Mutating a nanobody against an antibiotic biosynthesis monooxygenase

The target was an antibiotic biosynthesis monooxygenase from Actinomycetes, possibly one domain of the full protein. The site combined helix, strand and loop residues, with hydrophobic side chains lying near acidic ones. All structures and binding effects described here were predicted by computer, not measured at the bench.

Target sequence: MTHGLVMKVPAPTEFYDALHTEVGRRSTGRADGLLLHVGRVTDEGFEVLEIWESKEKCDRFFAEVVWPAMDAVSGAHARRGEPVTMEFEPRGLIIPSAAIAV

Starting nanobody (VHH): QVQLQESGGGLVQAGGSLRLSCAASGRSFPFYPFGWYRQAPGKERELVATISLGGKTDYADSVRGRFTIARDNAKNTVYLQMNSLNPEDTAVYYCNARSFFSSGGGGGEYWGQGTQVTVSS

The predicted pose of the binder on its target:
């Protein structure tokens, strides 16, 4: 079953960029099971929306790549507040140009 | 806000083992580094073990090689496996969480109520 998450992170775009770079380095640019990643800037920091093929693949990538990458960039420029992750089960995802319909 | 609840303490013979658990509430568990502290009667609270977001661990010299800290983000739980216990390990053990994004005062430091570990000779 596909798995969705929204992360709200109270940190500046410099932190997003540093984390993105470190995730890419650790994963060699691959994220098995990632169907969609969208980041947006907010007044409080940034938000990330992701859709995954399964919760298992999402959890594995976070455990093996994302959380270690966070440790490596720690001490960067968090602003205030606590980050929040909200999980959901997507009812559909259609990206015609990528031949994705789930 | 996170609330922490320790369990797994008790009375054990020297040389024995215990596993402590710290159940955490809230939606931010993966973003917290965690630690275990202990306080024996008449002594100051001391750090026992820490674990980072990515699973890096560190230990006080007095417990290194005997104690293992672990985290399970899926269960919102932190563990302390304590092996080869001796009477000097007798203390109240506390779970601690500290917000990774605490600059600016938004996140805090959180403590459980503690669980008693008593090691008899």
């Amino acid at each position: 079953m596909t798995h969705g998450l929204v992360m709200k992170v109270p940190a500046p775009t410099e932190f997003y960029d540093a984390l993105h770079t470190e995730v890419g380095r650790r994963s060699t640019g691959r994220a098995d099971g990632l169907l969609l990643h969208v980041g947006r800037v907010t007044d409080e920091g940034f938000e990330v929306l992701e859709i995954w093929e399964s919760k298992e693949k999402c959890d594995r990538f976070f455990a093996e790549v994302v959380w270690p990458a966070m440790d490596a960039v720690s001490g960067a420029h968090a602003r205030r507040g606590e980050p929040v992750t909200m999980e959901f089960e997507p009812r559909g995802l259609i990206i015609p140009s990528a031949a994705i319909a789930v | 806000q996170v609330q922490l609840q320790e369990s797994g303490g008790g009375l054990v013979q020297a040389g024995g083992s215990l596993r402590l658990s710290c159940a955490a509430s809230g939606r931010s568990f993966p973003f917290y580094p965690f630690g275990w502290y202990r306080q024996a009667p008449g002594k100051e609270r001391e750090l026992v073990a820490t674990i980072s977001l990515g699973g890096k661990t560190d230990y006080a010299d007095s417990v290194r090689g005997r104690f293992t800290i672990a985290r399970d983000n899926a269960k919102n739980t932190v563990y302390l496996q304590m092996n080869s216990l001796n009477p000097e390990d007798t203390a109240v053990y506390y779970c601690n969480a500290r917000s990774f994004f605490s600059s600016g005062g938004g996140g805090g430091e959180y403590w459980g109520q503690g669980t008693q570990v008593t090691v008899s000779s």

Numbering runs sequentially along each chain and follows no antibody scheme. In the starting model, the binder's CDR1 residues P30 and F31 and CDR2 residue L53 met the target helix at W67, while S52, L53 and G54 hydrogen-bonded to target D71. In CDR3, F100 and F101 lay against target M70 and nearby residues. Binder Y32 and Y110 hydrogen-bonded to target E82.

Swaps are always in the binder, and each mutant was made from, and compared with, the best design so far.

1. P33Y/F100N gave a large predicted gain. CDR1 position 33 had no steady target contact before or after. In CDR3, F100 had rested against target M70 and S74, whereas N100 only grazed H77. Elsewhere, binder F31 gained target M7 and T85, and binder R27 formed a backbone-to-backbone hydrogen bond with T85. CDR1 may have settled more closely, but neither swap could be credited alone. Both were carried forward.

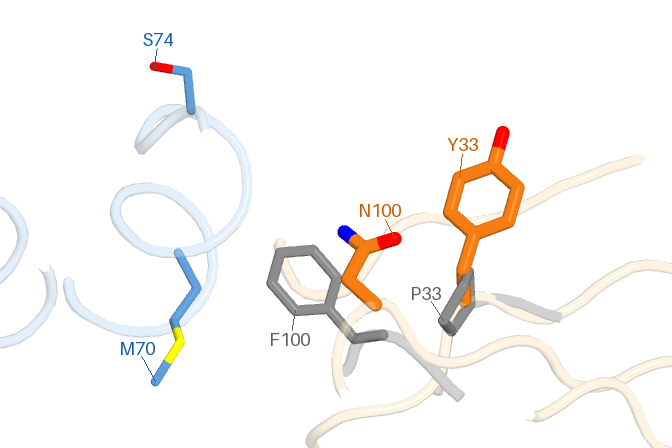
P33Y/F100N with target M70 and S74; close-ups show old side chains in gray, new ones in orange and target residues in blue. Here and below, any dashes link polar atoms that lie close in one sampled model; the text goes by what most predictions agree on, which may be fewer bonds.

2. L53Q/G54L was predicted to be severely damaging. The leucine at 53 had covered target W67 and M70, and both CDR2 backbones had hydrogen-bonded to D71. The mutant could not be placed reliably. Polar glutamine may have suited the hydrophobic patch poorly, or leucine may have crowded the space left by glycine.

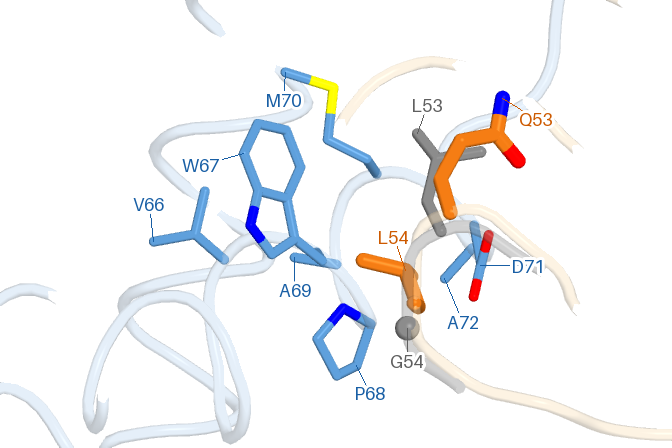
L53Q/G54L laid onto the earlier pose, with target V66 through A72.

3. With Y32R, predicted binding was sharply reduced. The CDR1 tyrosine had hydrogen-bonded to target E82. Arginine might seem a natural partner for glutamate, yet no dependable binding mode emerged, suggesting that the ring's shape mattered more than an opposite charge.

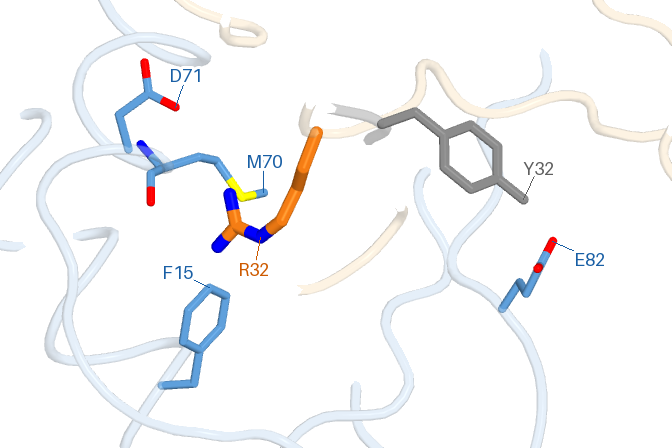
Y32R laid onto the earlier pose, with target F15, M70, D71 and E82.

4. R27W brought a predicted loss. This CDR1 arginine had touched target V84 and M86 and bonded to the T85 backbone; tryptophan kept only V84. Binder S28 lost its hydrogen bond to target P83, and binder F31 lost V84 and T85. New contacts appeared at target S74 and R79, but the bulky ring may have disturbed CDR1.

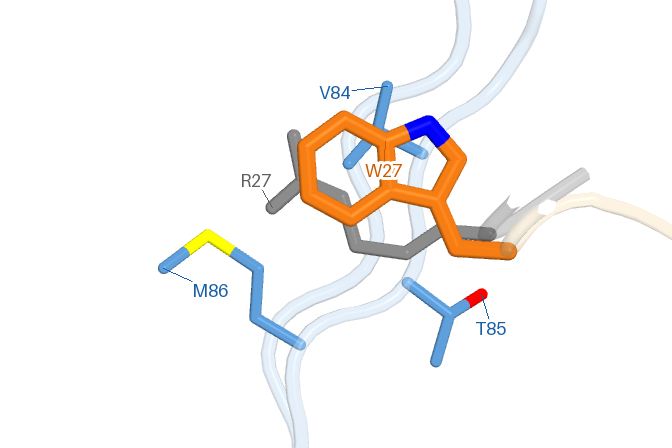
R27W with target V84, T85 and M86.

5. S52R was predicted to be highly damaging. The small CDR2 serine had hydrogen-bonded to target D71. Arginine lay against D71 and bonded to its backbone without forming a salt bridge, while binder F101 lost target F15. The longer side chain probably fitted poorly so close to the helix.

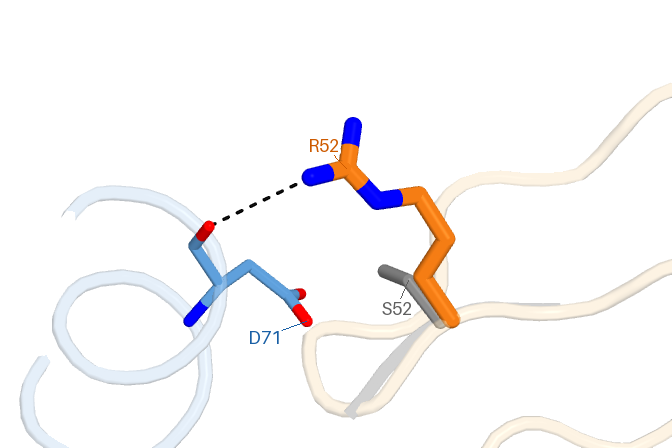
S52R with target D71.

6. For F31M/F101M, the predicted loss was large. In CDR1, F31 had reached target M7, W67, M70 and P83 through T85; in CDR3, F101 had met V9, P10, F15 and P83. The mutant's position was uncertain. Methionine is hydrophobic too, but flexible chains may have been poor substitutes for one or both flat rings.

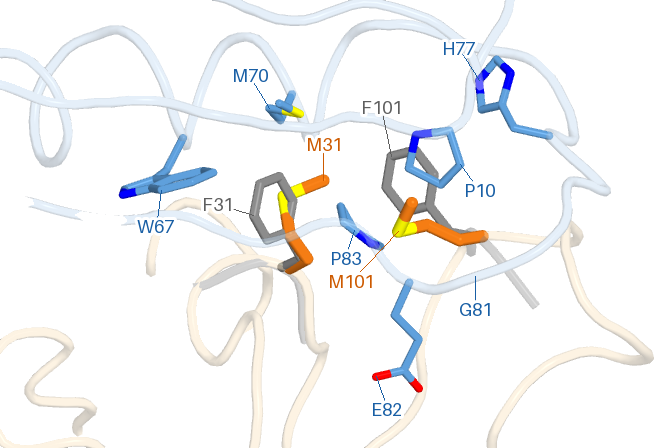
F31M/F101M laid onto the earlier pose, with target P10, W67, M70, H77 and G81 through P83.

7. F101R reduced predicted binding. The ring's contacts with target V9, P10, F15 and P83 gave way to a salt bridge with E87, and the nanobody adopted a different pose. The new charge pair apparently did not repay the lost hydrophobic fit.

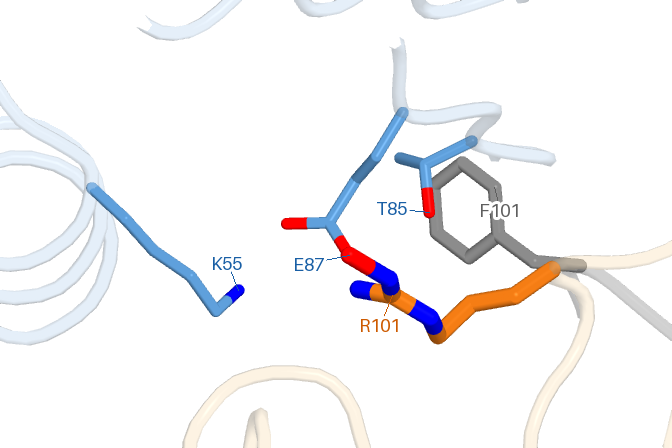
F101R with the old binder laid onto the new pose, showing target K55, T85 and E87.

8. R27G was predicted to be advantageous. Glycine gave up the arginine's contacts with target V84, T85 and M86 and merely brushed E82. Binder S28 traded its earlier hydrogen bonds to target E82 and P83 for one from its own backbone to E82. Binder Y32 now leaned against E82, and binder F101 gained M70, though F31 lost V84. Unlike tryptophan, glycine may have given CDR1 room to settle. The swap was kept.

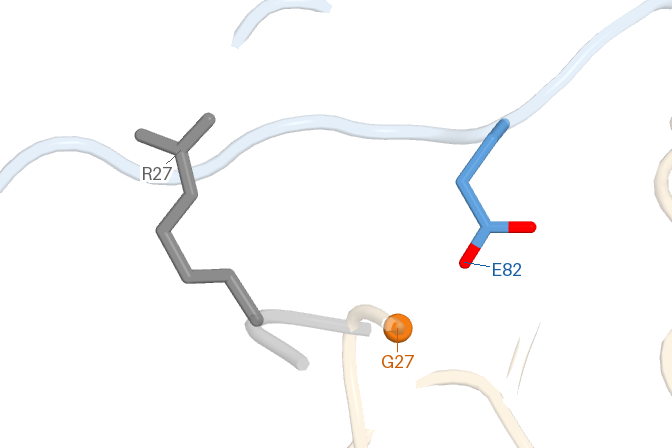
R27G with the old binder laid onto the new pose, showing target E82.

9. S28L/F31M caused a steep predicted loss. S28 had made that backbone hydrogen bond to target E82, and F31 had sat against M7, W67, M70 and P83. No trustworthy pose remained. Leucine retains the same backbone groups, which made the missing ring a plausible cause, although the swaps were not separated.

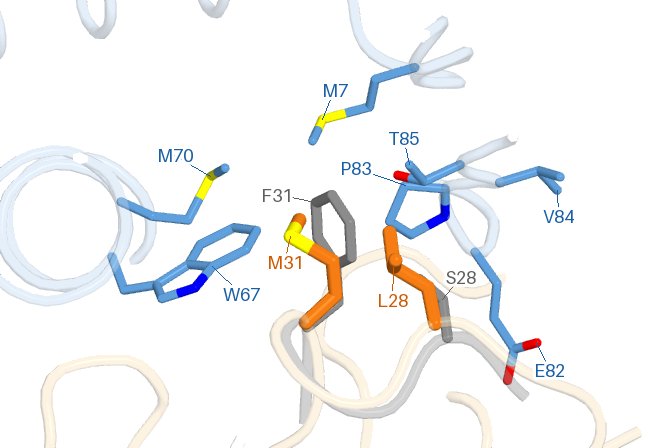
S28L/F31M with target M7, W67, M70 and E82 through T85.

10. Predicted binding fell greatly with F31S/Y33K. F31 had covered the same hydrophobic patch, and Y33 by now hydrogen-bonded to target D71. The complex could not be modelled with confidence. Serine was probably too small and polar for the patch, and any attraction between lysine and D71 was not enough.

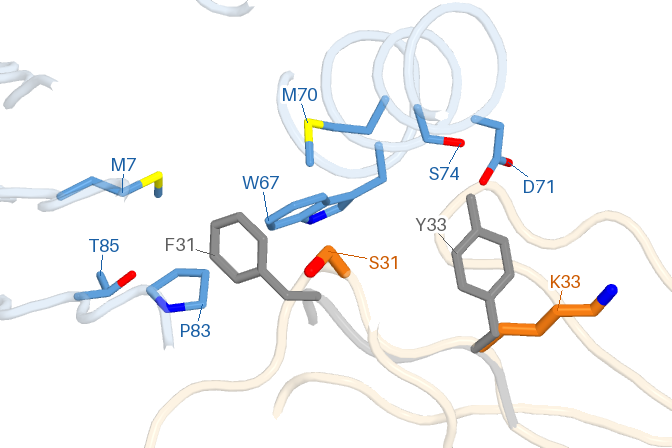
F31S/Y33K laid onto the earlier pose, with target M7, W67, M70, D71, S74, P83 and T85.

11. N100Y/S103K improved predicted binding. In CDR3, N100 had rested against target R79. Y100 instead nestled among F15, M70, S74 and H77, hydrogen-bonding to the M70 and S74 backbones and, through its own backbone, to H77. Position 103 stayed peripheral, skimming A78 instead of G81 and E82. Binder S28 gained target P83, while Y33 lost D71. The contacts pointed to tyrosine, with its hydroxyl-tipped ring, as the likelier contributor, but it was not tested alone. Both swaps were carried forward.

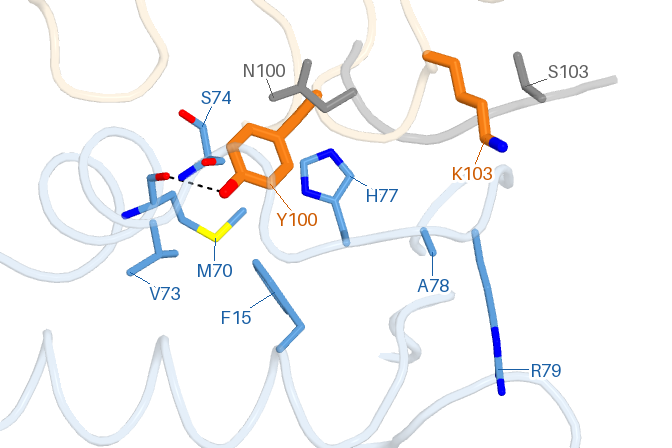
N100Y/S103K with target F15, M70, V73, S74 and H77 through R79.

12. F31L/S102D was predicted to be very damaging. F31 had again been against target M7, W67, M70 and P83, while S102 in CDR3 had only slight contact with R80. The mutant found no reliable placement. Leucine may have been unable to cover the ring's footprint, though the added negative charge could also have contributed.

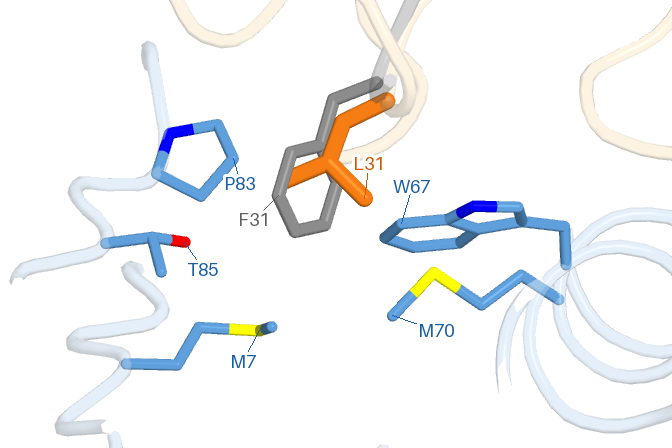
F31L with target M7, W67, M70, P83 and T85.

13. G54D led to a large predicted loss. The CDR2 glycine had hydrogen-bonded to target D71 through its backbone, and the mutant had no well-defined pose. A side chain here may crowd the helix or strain the loop, and aspartate would also bring like charges together.

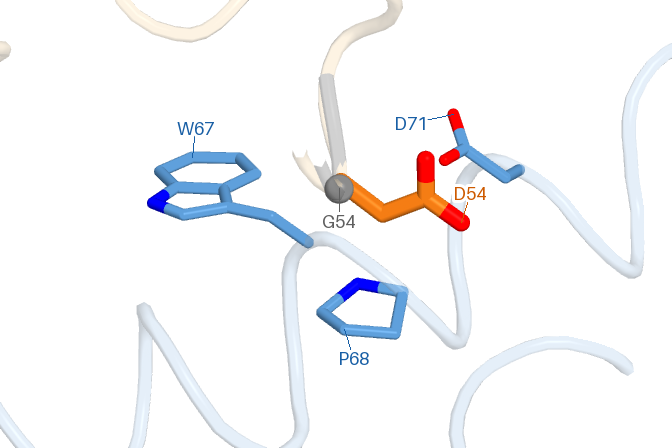
G54D laid onto the earlier pose, with target W67, P68 and D71.

14. With L53Y/F101E, predicted binding was heavily reduced. L53 had contacted target W67, M70 and D71, and F101 had lain among V9, P10, A11, F15, M70, H77 and P83. The mutant's docking was uncertain. Burying glutamate in such a largely nonpolar pocket would be costly, and the tyrosine's own effect remained unknown.

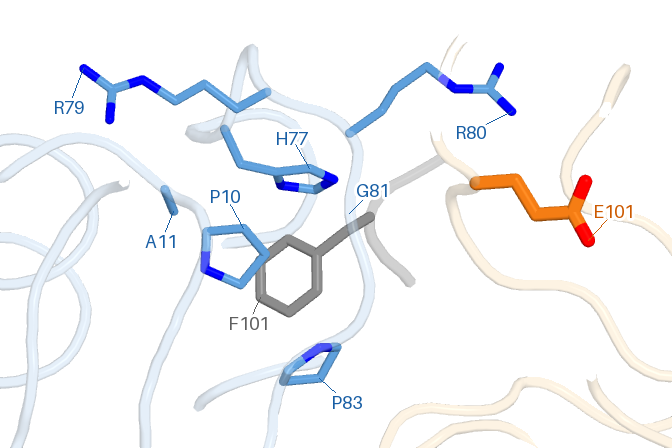
F101E laid onto the earlier pose, with target P10, A11, H77, R79 through G81 and P83.

15. G54H was predicted to be strongly damaging. Glycine's backbone bond to target D71 gave way to a complex with no reliable arrangement. Histidine carries no negative charge, so repulsion could not be the whole story at this position; limited room or a need for glycine's flexibility fitted every swap tried there.

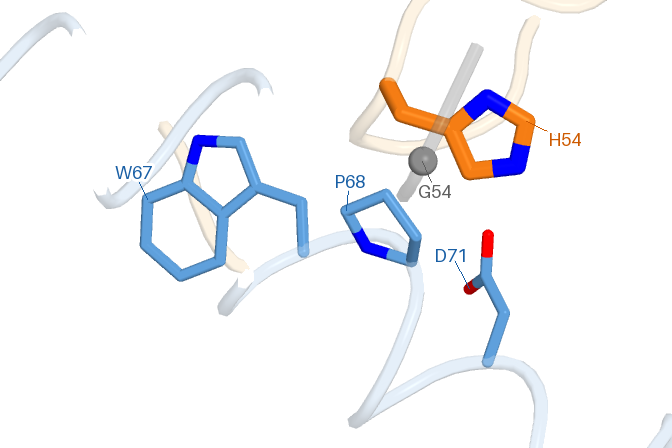
G54H with target W67, P68 and D71.

16. G54D/F101L produced a major predicted loss. G54 had bonded to target D71 and F101 had occupied the pocket around F15, but the mutant could not be positioned with any certainty. G54D alone had already had this effect, so little could be learned about leucine at 101.

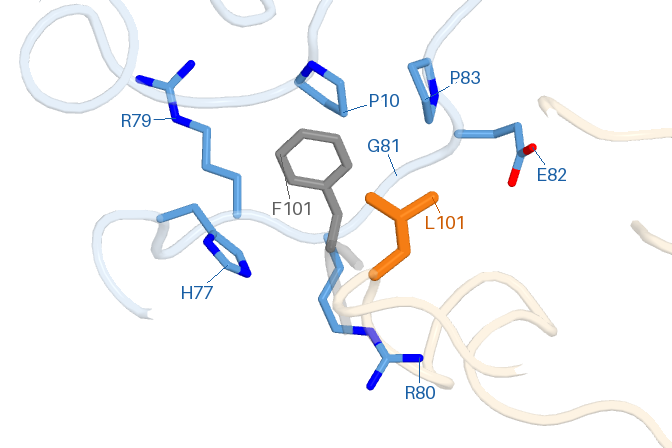
F101L laid onto the earlier pose, with target P10, H77 and R79 through P83.

The best design overall was mutant 11, which differed from the start by R27G/P33Y/F100Y/S103K. Its predicted binding was greatly improved, and its interface was modelled with confidence.

Final sequence: QVQLQESGGGLVQAGGSLRLSCAASGGSFPFYYFGWYRQAPGKERELVATISLGGKTDYADSVRGRFTIARDNAKNTVYLQMNSLNPEDTAVYYCNARSYFSKGGGGGEYWGQGTQVTVSS

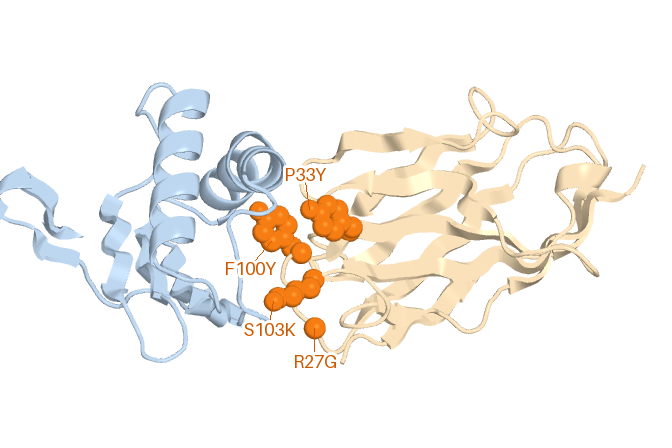
The final complex, with the target in pale blue, the binder in pale orange and side chains that differ from the start as orange spheres.

For this target, the predictions favored aromatic rings over the hydrophobic surface around its M70. Binder F31 covered target M7, W67, M70 and P83, and binder F101 filled the pocket by V9, F15 and P83. Every mutant that replaced either ring fared worse, although only F101 was swapped alone. At binder position 100, tyrosine added both packing and hydrogen bonds to the target helix backbone.

Along that helix, the models favored a compact CDR2: small, polar S52, hydrophobic L53 and side-chain-free G54, all hydrogen-bonding to target D71, with L53 and CDR1's P30 against W67. Target E82 was held by the binder's Y32 and S28 backbone, and glycine suited binder position 27 better than arginine or tryptophan. The predictions argued against side chains at 54, charge at 101, and replacing S52 or Y32 with arginine simply because the target offered an acid nearby.